# Nanobody mutations against an AsnC family transcriptional regulator

The target is an AsnC family transcriptional regulator from Chloroflexota.

Target sequence: MIHTTPKLSSFGNCTRSLQMPTKAFILIEVQVGRANQVAGSLRLLPEVSSAEVVTGTFDIIASIEVSNMAAMADLVTSQMQSIRGVIKTITCVTAG

Starting nanobody, numbered sequentially along the chain: EVQLVESGGGLVQAGGSLRLSCVASGITLRGDHLAWYRQPPGNERDWVATIDDDGTYYADSVKGRFTVSRDNAKNTLYLQMNSLEPEDTATYYCWDGENRIWGQGTLVTVSS

In silico complex, binder last:
């Protein structure tokens, strides 16, 4: 979960490290006819900053921000892949 | 000036119950996607429950014990928490997916 939006990073504490969010793009394949429903479900998750239905090999590209890589894996595995209609995801962590 | 304000948190003994409320101001809560998350001390914020147009959904750890509901006339989201366990100790936050905003949080402490 992102602690950097409402509380962790906004605290301004010099004695603790400020954790920078990790950004990624998730490429999502969905069952035929479910792209709009899955994109809508993704957009409602607080870690998802955008989800767009696209043409091409994948059906949706989602932008996410999480506090660290462990949180990213949990989001993808526990929440994104569990949305009905999701077939496959590929996680593309930003290289800089 | 959009706000979500949680209330109803407090100290409760294991096995007890609490009802949390989340009142919206400056917006009308949509019935599409409203959720409760919780952040245990020293841990990340975890999903608890969701209410949307299709129904209600719960994390496995709270299924059967917690009930999410809403009253659109009062612009309020609720979380009824029964059979509370020490592991339920956390700050609880409401989330409005349509407007992508968090509440301020309300602390629930469950003592054994």
């Amino acid at each position: 979960m992102i602690h950097t939006t409402p509380k962790l990073s906004s605290f301004g504490n010099c004695t603790r490290s400020l954790q920078m969010p990790t950004k990624a793009f998730i490429l999502i394949e969905v069952q035929v006819g479910r792209a709009n429903q899955v994109a809508g479900s993704l957009r409602l998750l607080p870690e998802v900053s955008s989800a767009e239905v696209v043409t091409g090999t994948f059906d949706i590209i989602a932008s996410i921000e999480v506090s660290n890589m462990a949180a990213m894996a949990d989001l993808v595995t526990s929440q994104m892949q569990s949305i009905r209609g999701v077939i496959k995801t590929i996680t593309c962590v930003t290289a800089g | 000036e959009v706000q979500l304000v949680e209330s109803g948190g407090g100290l409760v003994q294991a096995g007890g119950s609490l009802r949390l409320s989340c009142v919206a101001s400056g917006i009308t809560l949509r019935g599409d996607h409203l959720a409760w998350y919780r952040q245990p001390p020293g841990n990340e914020r975890d999903w608890v429950a969701t209410i949307d147009d299709d129904g209600t959904y719960y994390a496995d750890s709270v299924k059967g014990r917690f009930t999410v509901s809403r009253d659109n006339a009062k612009n309020t989201l609720y979380l009824q928490m029964n059979s509370l366990e020490p592991e339920d100790t956390a700050t609880y936050y409401c989330w409005d997916g349509e407007n992508r905003i968090w509440g301020q949080g309300t602390l629930v402490t469950v003592s054994s």

All structures and binding effects described here are computed predictions, and none is a measurement.

## Glu98 to Tyr

With Glu98 to Tyr in place, predicted binding is far weaker than for the starting design, which remains the running best. The binder's Glu98, in CDR3, only grazes the target's Leu44. Tyrosine leaves no reliable bound model, perhaps because this site does not suit a large ring.

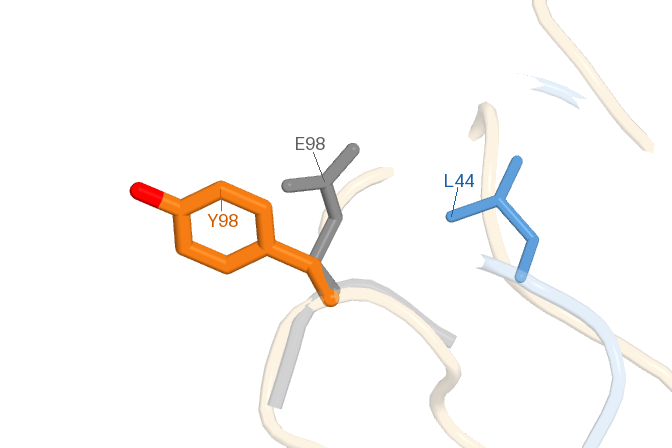
Glu98 to Tyr is overlaid on the earlier pose near Leu44, with the old side chain gray, the new one orange and target residues blue. Throughout, dashed lines are the polar contacts of just the one model drawn; the text goes by what most predictions agree on, which may be fewer bonds.

## Trp95 to Met

Trp95 to Met makes predicted binding much weaker. In CDR3, Trp95 hydrogen-bonds to the backbone of target Leu44 and rests against Leu45 and Pro46. The candidate finds no dependable pose, plausibly because methionine has neither the flat ring nor its NH donor.

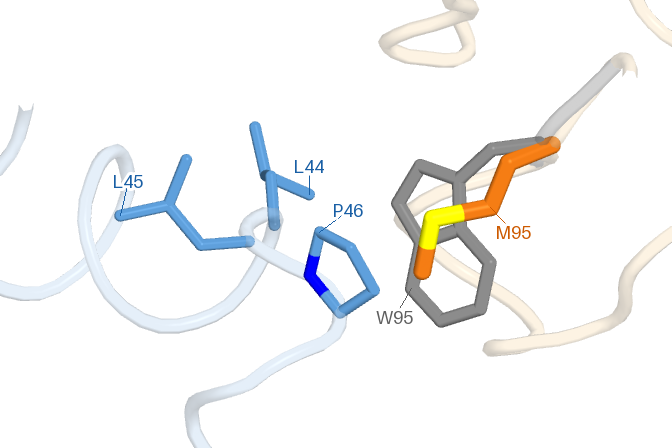
Trp95 to Met is overlaid on the earlier pose beside target Leu44, Leu45 and Pro46.

## Arg100 to Leu

Modelled engagement of the target by the Arg100 to Leu variant wanes sharply. This CDR3 arginine hydrogen-bonds to the backbone of target Arg43, Leu45, Pro46 and Val48, where a helix gives way to a loop. Leucine's side chain cannot donate such bonds, which probably explains why no convincing complex emerges.

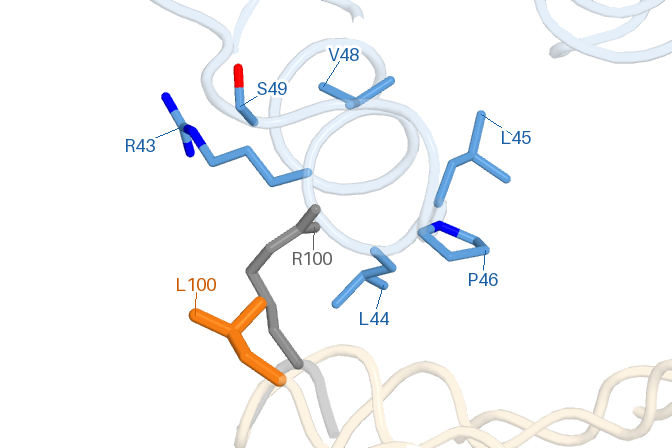
Arg100 to Leu is overlaid on the earlier pose near target Arg43 through Pro46, Val48 and Ser49.

## Gly97 to Val

With Gly97 to Val in place, computed binding falls far below the running best. Gly97, in CDR3, brushes target Arg43 and Leu44, and with valine the binder's placement becomes uncertain. The loop may need glycine's small size or its backbone freedom.

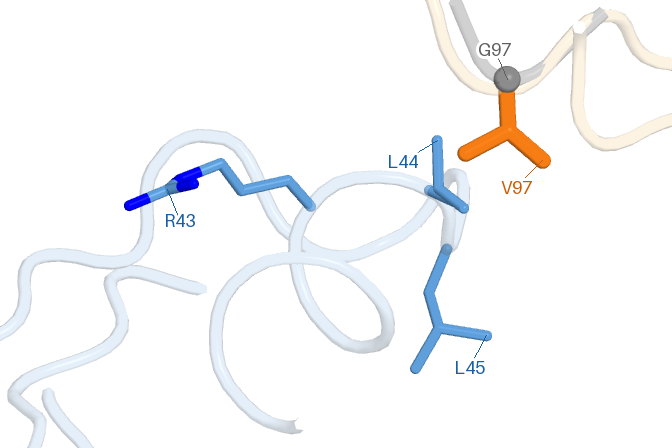
Gly97 to Val is overlaid on the earlier pose by target Arg43, Leu44 and Leu45.

## His33 to Ala and Gly97 to Ser

His33 to Ala with Gly97 to Ser makes expected binding much weaker. Alanine removes the CDR1 ring that lies against target Leu44, while serine adds a side chain close to Arg43 and Leu44. No trustworthy pose results, and either mutation could be responsible.

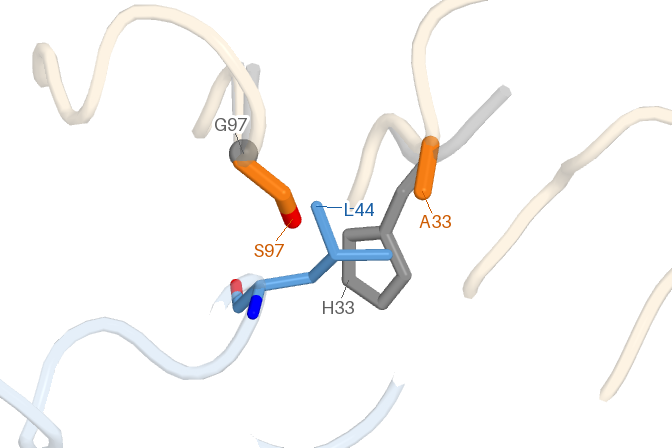
His33 to Ala and Gly97 to Ser are overlaid on the earlier pose around target Leu44.

## Gly97 to Ser and Arg100 to Met

Predicted engagement drops steeply with Gly97 to Ser and Arg100 to Met, leaving no settled pose. Methionine approaches arginine's length but cannot replace its hydrogen bonds to the target backbone. That loss could suffice, though serine's share is unknown.

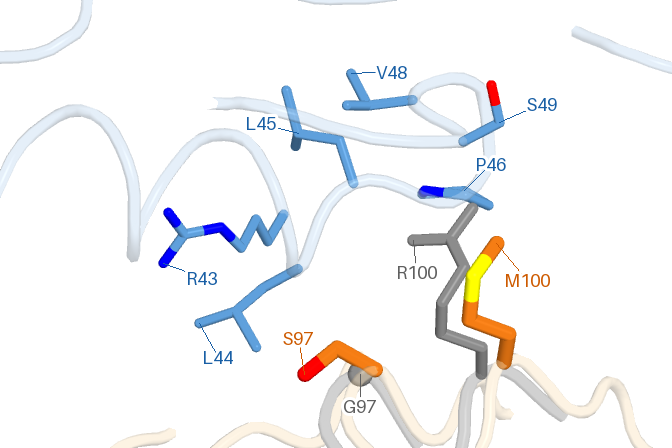
Gly97 to Ser and Arg100 to Met are overlaid on the earlier pose near target Arg43 through Pro46, Val48 and Ser49.

## Glu98 to Gln

With Glu98 to Gln in place, predicted binding is stronger, and this candidate becomes the running best. Glutamine still only skims target Leu44, but the pose shifts and the binder's Asp54, in CDR2, gains a salt bridge to target Arg84. Removing the charge while keeping the shape may allow this repositioning.

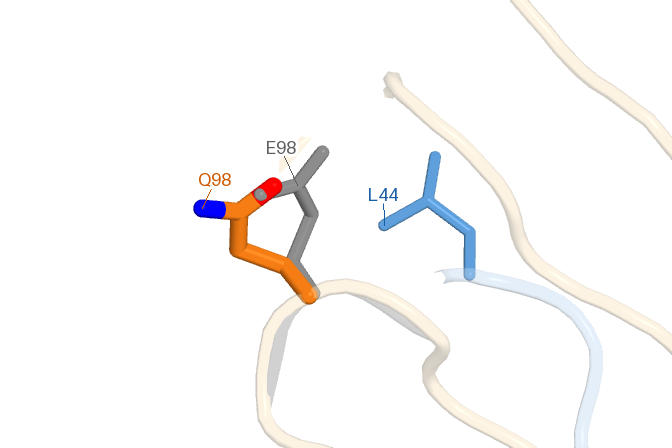
Glu98 to Gln is shown near target Leu44, with the old binder overlaid on the new pose.

## His33 to Phe and Gln98 to Gly

His33 to Phe with Gln98 to Gly makes little difference to computed binding, so neither is kept. Phe33 extends histidine's Leu44 contact to target Leu45, and Gly98 stays marginal to Leu44. Meanwhile, binder Tyr37 loses its hydrogen bond and packing with target Glu47, and binder Trp47 leaves target Ser78. The gains and losses may cancel.

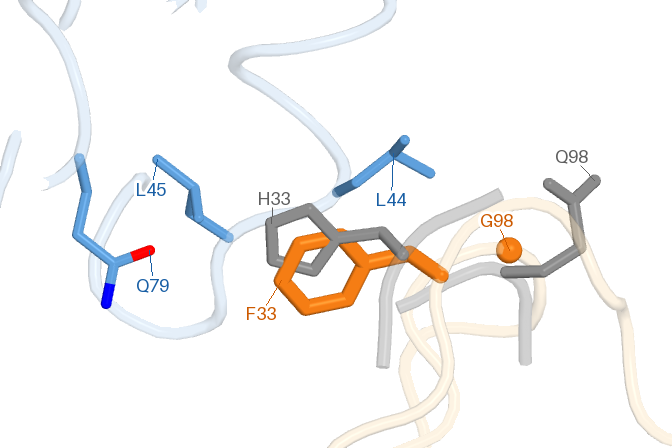
His33 to Phe and Gln98 to Gly are shown with target Leu44, Leu45 and Gln79.

## Asp54 to Leu

Modelled engagement by the Asp54 to Leu variant falls markedly, with no credible complex. Leucine is similar in size to aspartate but uncharged, so the loss of the salt bridge to target Arg84 is a likely cause.

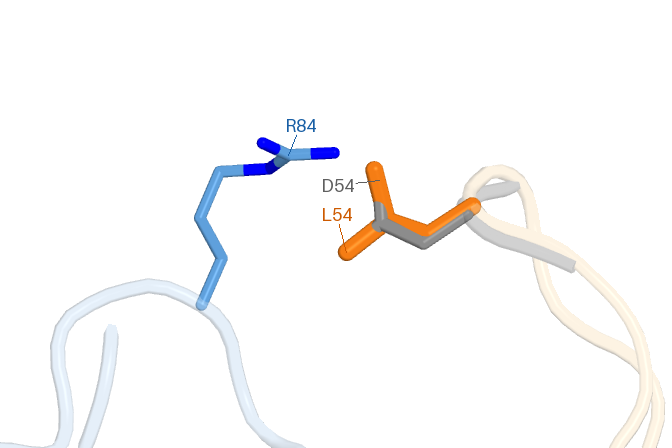
Asp54 to Leu is overlaid on the earlier pose beside target Arg84.

## Asp54 to Trp

With Asp54 to Trp in place, expected binding is far weaker than for the running best. Tryptophan can stack against arginine in principle, but here it yields no reliable pose. Both replacements suggest that target Arg84 is better served by a negative charge.

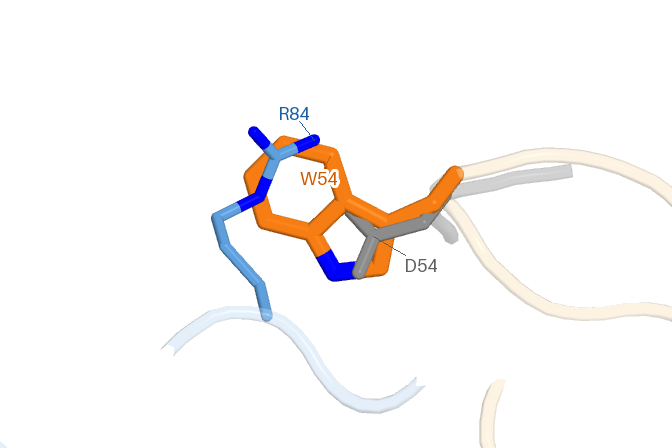
Asp54 to Trp is overlaid on the earlier pose beside target Arg84.

## Ala59 to Ile and Trp95 to Leu

Ala59 to Ile with Trp95 to Leu makes predicted binding much weaker, and the pose is unresolved. Isoleucine adds nonpolar bulk in CDR2, where alanine just reaches target Asp74. Leucine gives up tryptophan's bond to the Leu44 backbone and its ring against Pro46. The earlier methionine result casts suspicion on position 95, without clearing Ile59.

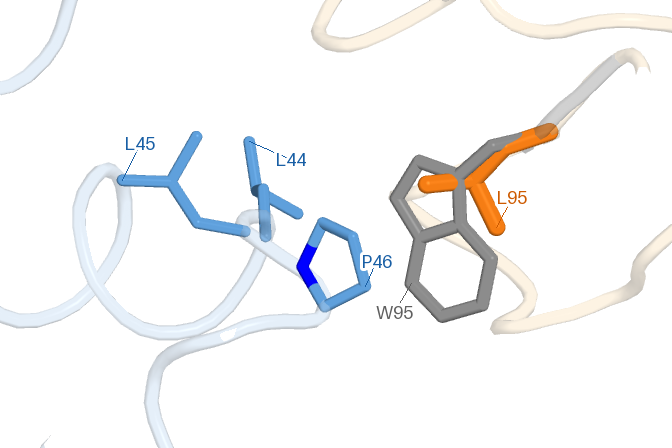
Trp95 to Leu is overlaid on the earlier pose beside target Leu44, Leu45 and Pro46.

## Gly97 to Met

Computed engagement by the Gly97 to Met variant declines steeply. Glycine makes only glancing contact with target Leu44, yet methionine leaves no dependable bound model. A flexible chain fails as branched valine does, suggesting little tolerance for any side chain here.

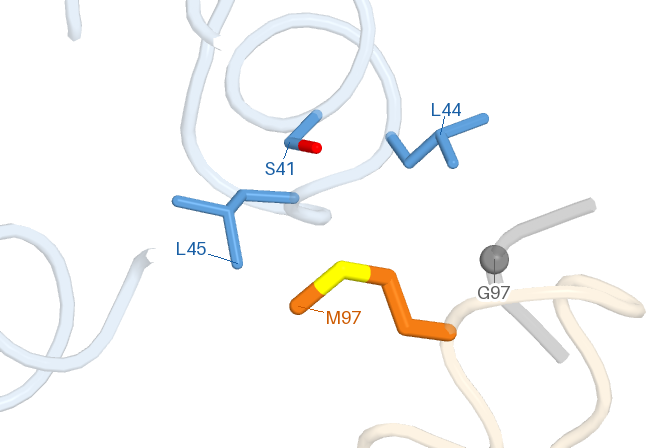
Gly97 to Met is shown with target Ser41, Leu44 and Leu45.

## Gln98 to Leu

With Gln98 to Leu in place, predicted binding is far weaker than for the running best, and placement is uncertain. Glutamine's light touch on target Leu44 does not explain such a drop. Since glutamate, glutamine and glycine all permit a pose while tyrosine and leucine do not, hydrophobic bulk may be the problem.

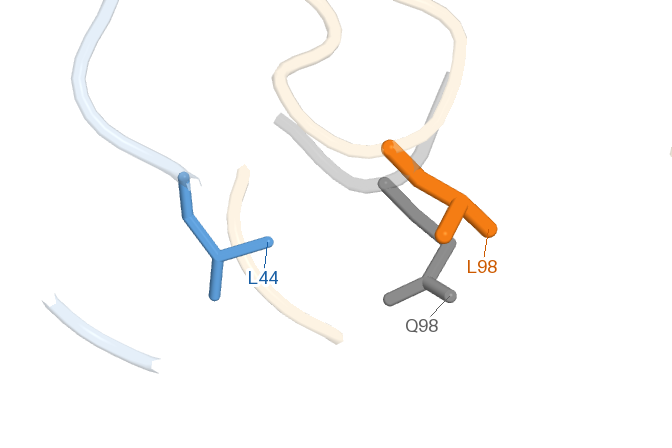
Gln98 to Leu is overlaid on the earlier pose near target Leu44.

## Thr50 to Arg

Thr50 to Arg makes modelled binding stronger and joins Gln98 in the running best. In CDR2, threonine scarcely reaches target Gln79, whereas arginine lies against it and hydrogen-bonds to both Gln79 and Ser82. A long donor seems well suited to this polar helical face. Binder Ala59 also settles against target Asp74, and the backbone of binder Asp60 hydrogen-bonds to that aspartate.

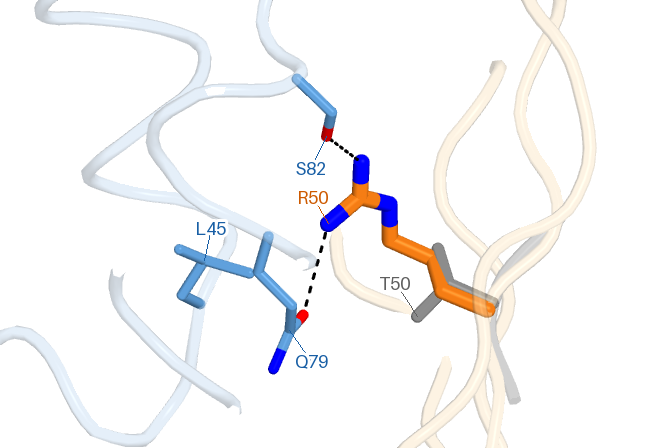
Thr50 to Arg is shown with target Leu45, Gln79 and Ser82.

## Tyr57 to Leu

Expected engagement by the Tyr57 to Leu variant wanes, so tyrosine stays. Its CDR2 ring rests on target Ser82, which leucine hardly reaches. The Tyr37 contacts with target Glu47 disappear, as does binder Asp46's hydrogen bond to target Ser67. New contacts from binder Arg50, Asp54 and Arg100 to the target's Gln79 backbone, Arg84 and Leu45 backbone, respectively, apparently do not compensate.

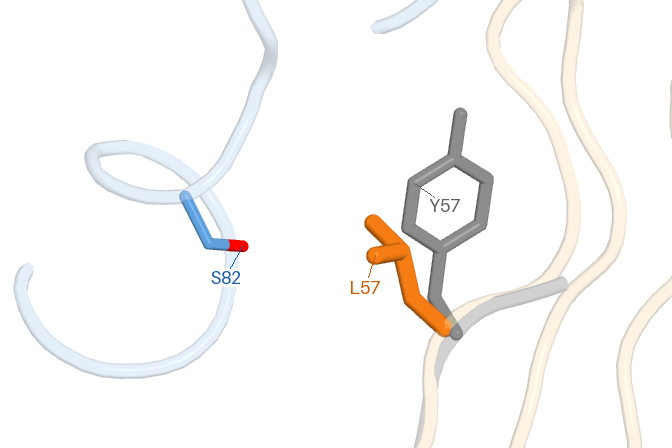
Tyr57 to Leu is shown by target Ser82, with the old binder overlaid on the new pose.

## His33 to Met and Ala59 to Thr

With His33 to Met and Ala59 to Thr in place, predicted binding is stronger, and both enter the running best. Met33 covers target Leu44 and Leu45, as histidine does by this stage, but with a nonpolar chain. Thr59 turns alanine's packing against target Asp74 into a hydrogen bond. Binder Asp60 loses its backbone bond to Asp74 but also escapes their like-charge proximity, and the Asp46 bond to target Ser67 is lost. Neither mutation can be credited separately.

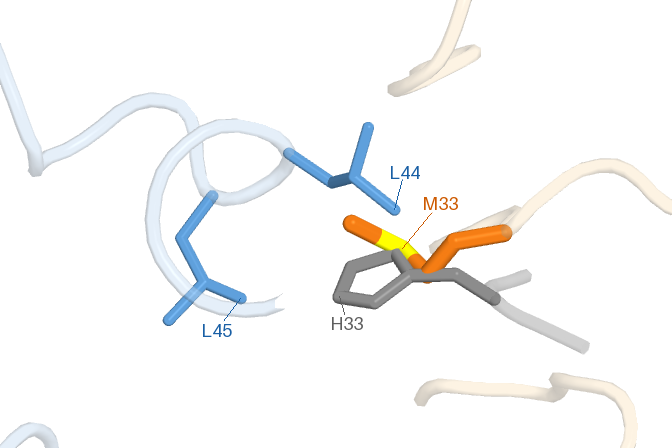
His33 to Met is shown against target Leu44 and Leu45.

## What the target wants from a binder

The best design carries His33 to Met, Thr50 to Arg, Ala59 to Thr and Glu98 to Gln. Its interface is confidently modelled, and its predicted binding is far stronger than that of the starting design.

Final sequence: EVQLVESGGGLVQAGGSLRLSCVASGITLRGDMLAWYRQPPGNERDWVARIDDDGTYYTDSVKGRFTVSRDNAKNTLYLQMNSLEPEDTATYYCWDGQNRIWGQGTLVTVSS

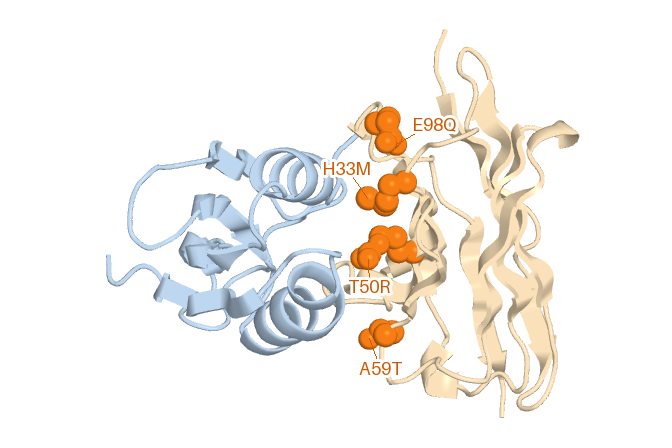
The final complex shows the target in pale blue, the binder in pale orange and the mutated side chains as orange spheres.

Around target Arg43 to Glu47, the predictions favor hydrogen-bond donors for the backbone and close packing on the leucines and proline. Binder Arg100 bonds to the Arg43 and Leu45 backbone, while Trp95 bonds to that of Leu44 and covers Pro46. Met33 and the neutral, polar Gln98 lie against Leu44. Framework Tyr37 and Trp102 also surround Pro46, with Tyr37 bonding to Glu47.

Along the target helix from Asp74 to Ser82, they favor donors and aromatic rings: binder Arg50 for Gln79, Thr59 for Asp74, Tyr57 against Ser82, and framework Trp47 across Asp74, Ser78 and Gln79. They also favor keeping binder Asp54, although its salt bridge to target Arg84 is not among the final contacts.

The predictions argue against any side chain at binder position 97, hydrophobic bulk at 54 or 98, and aliphatic replacements for Tyr57, Trp95 or Arg100.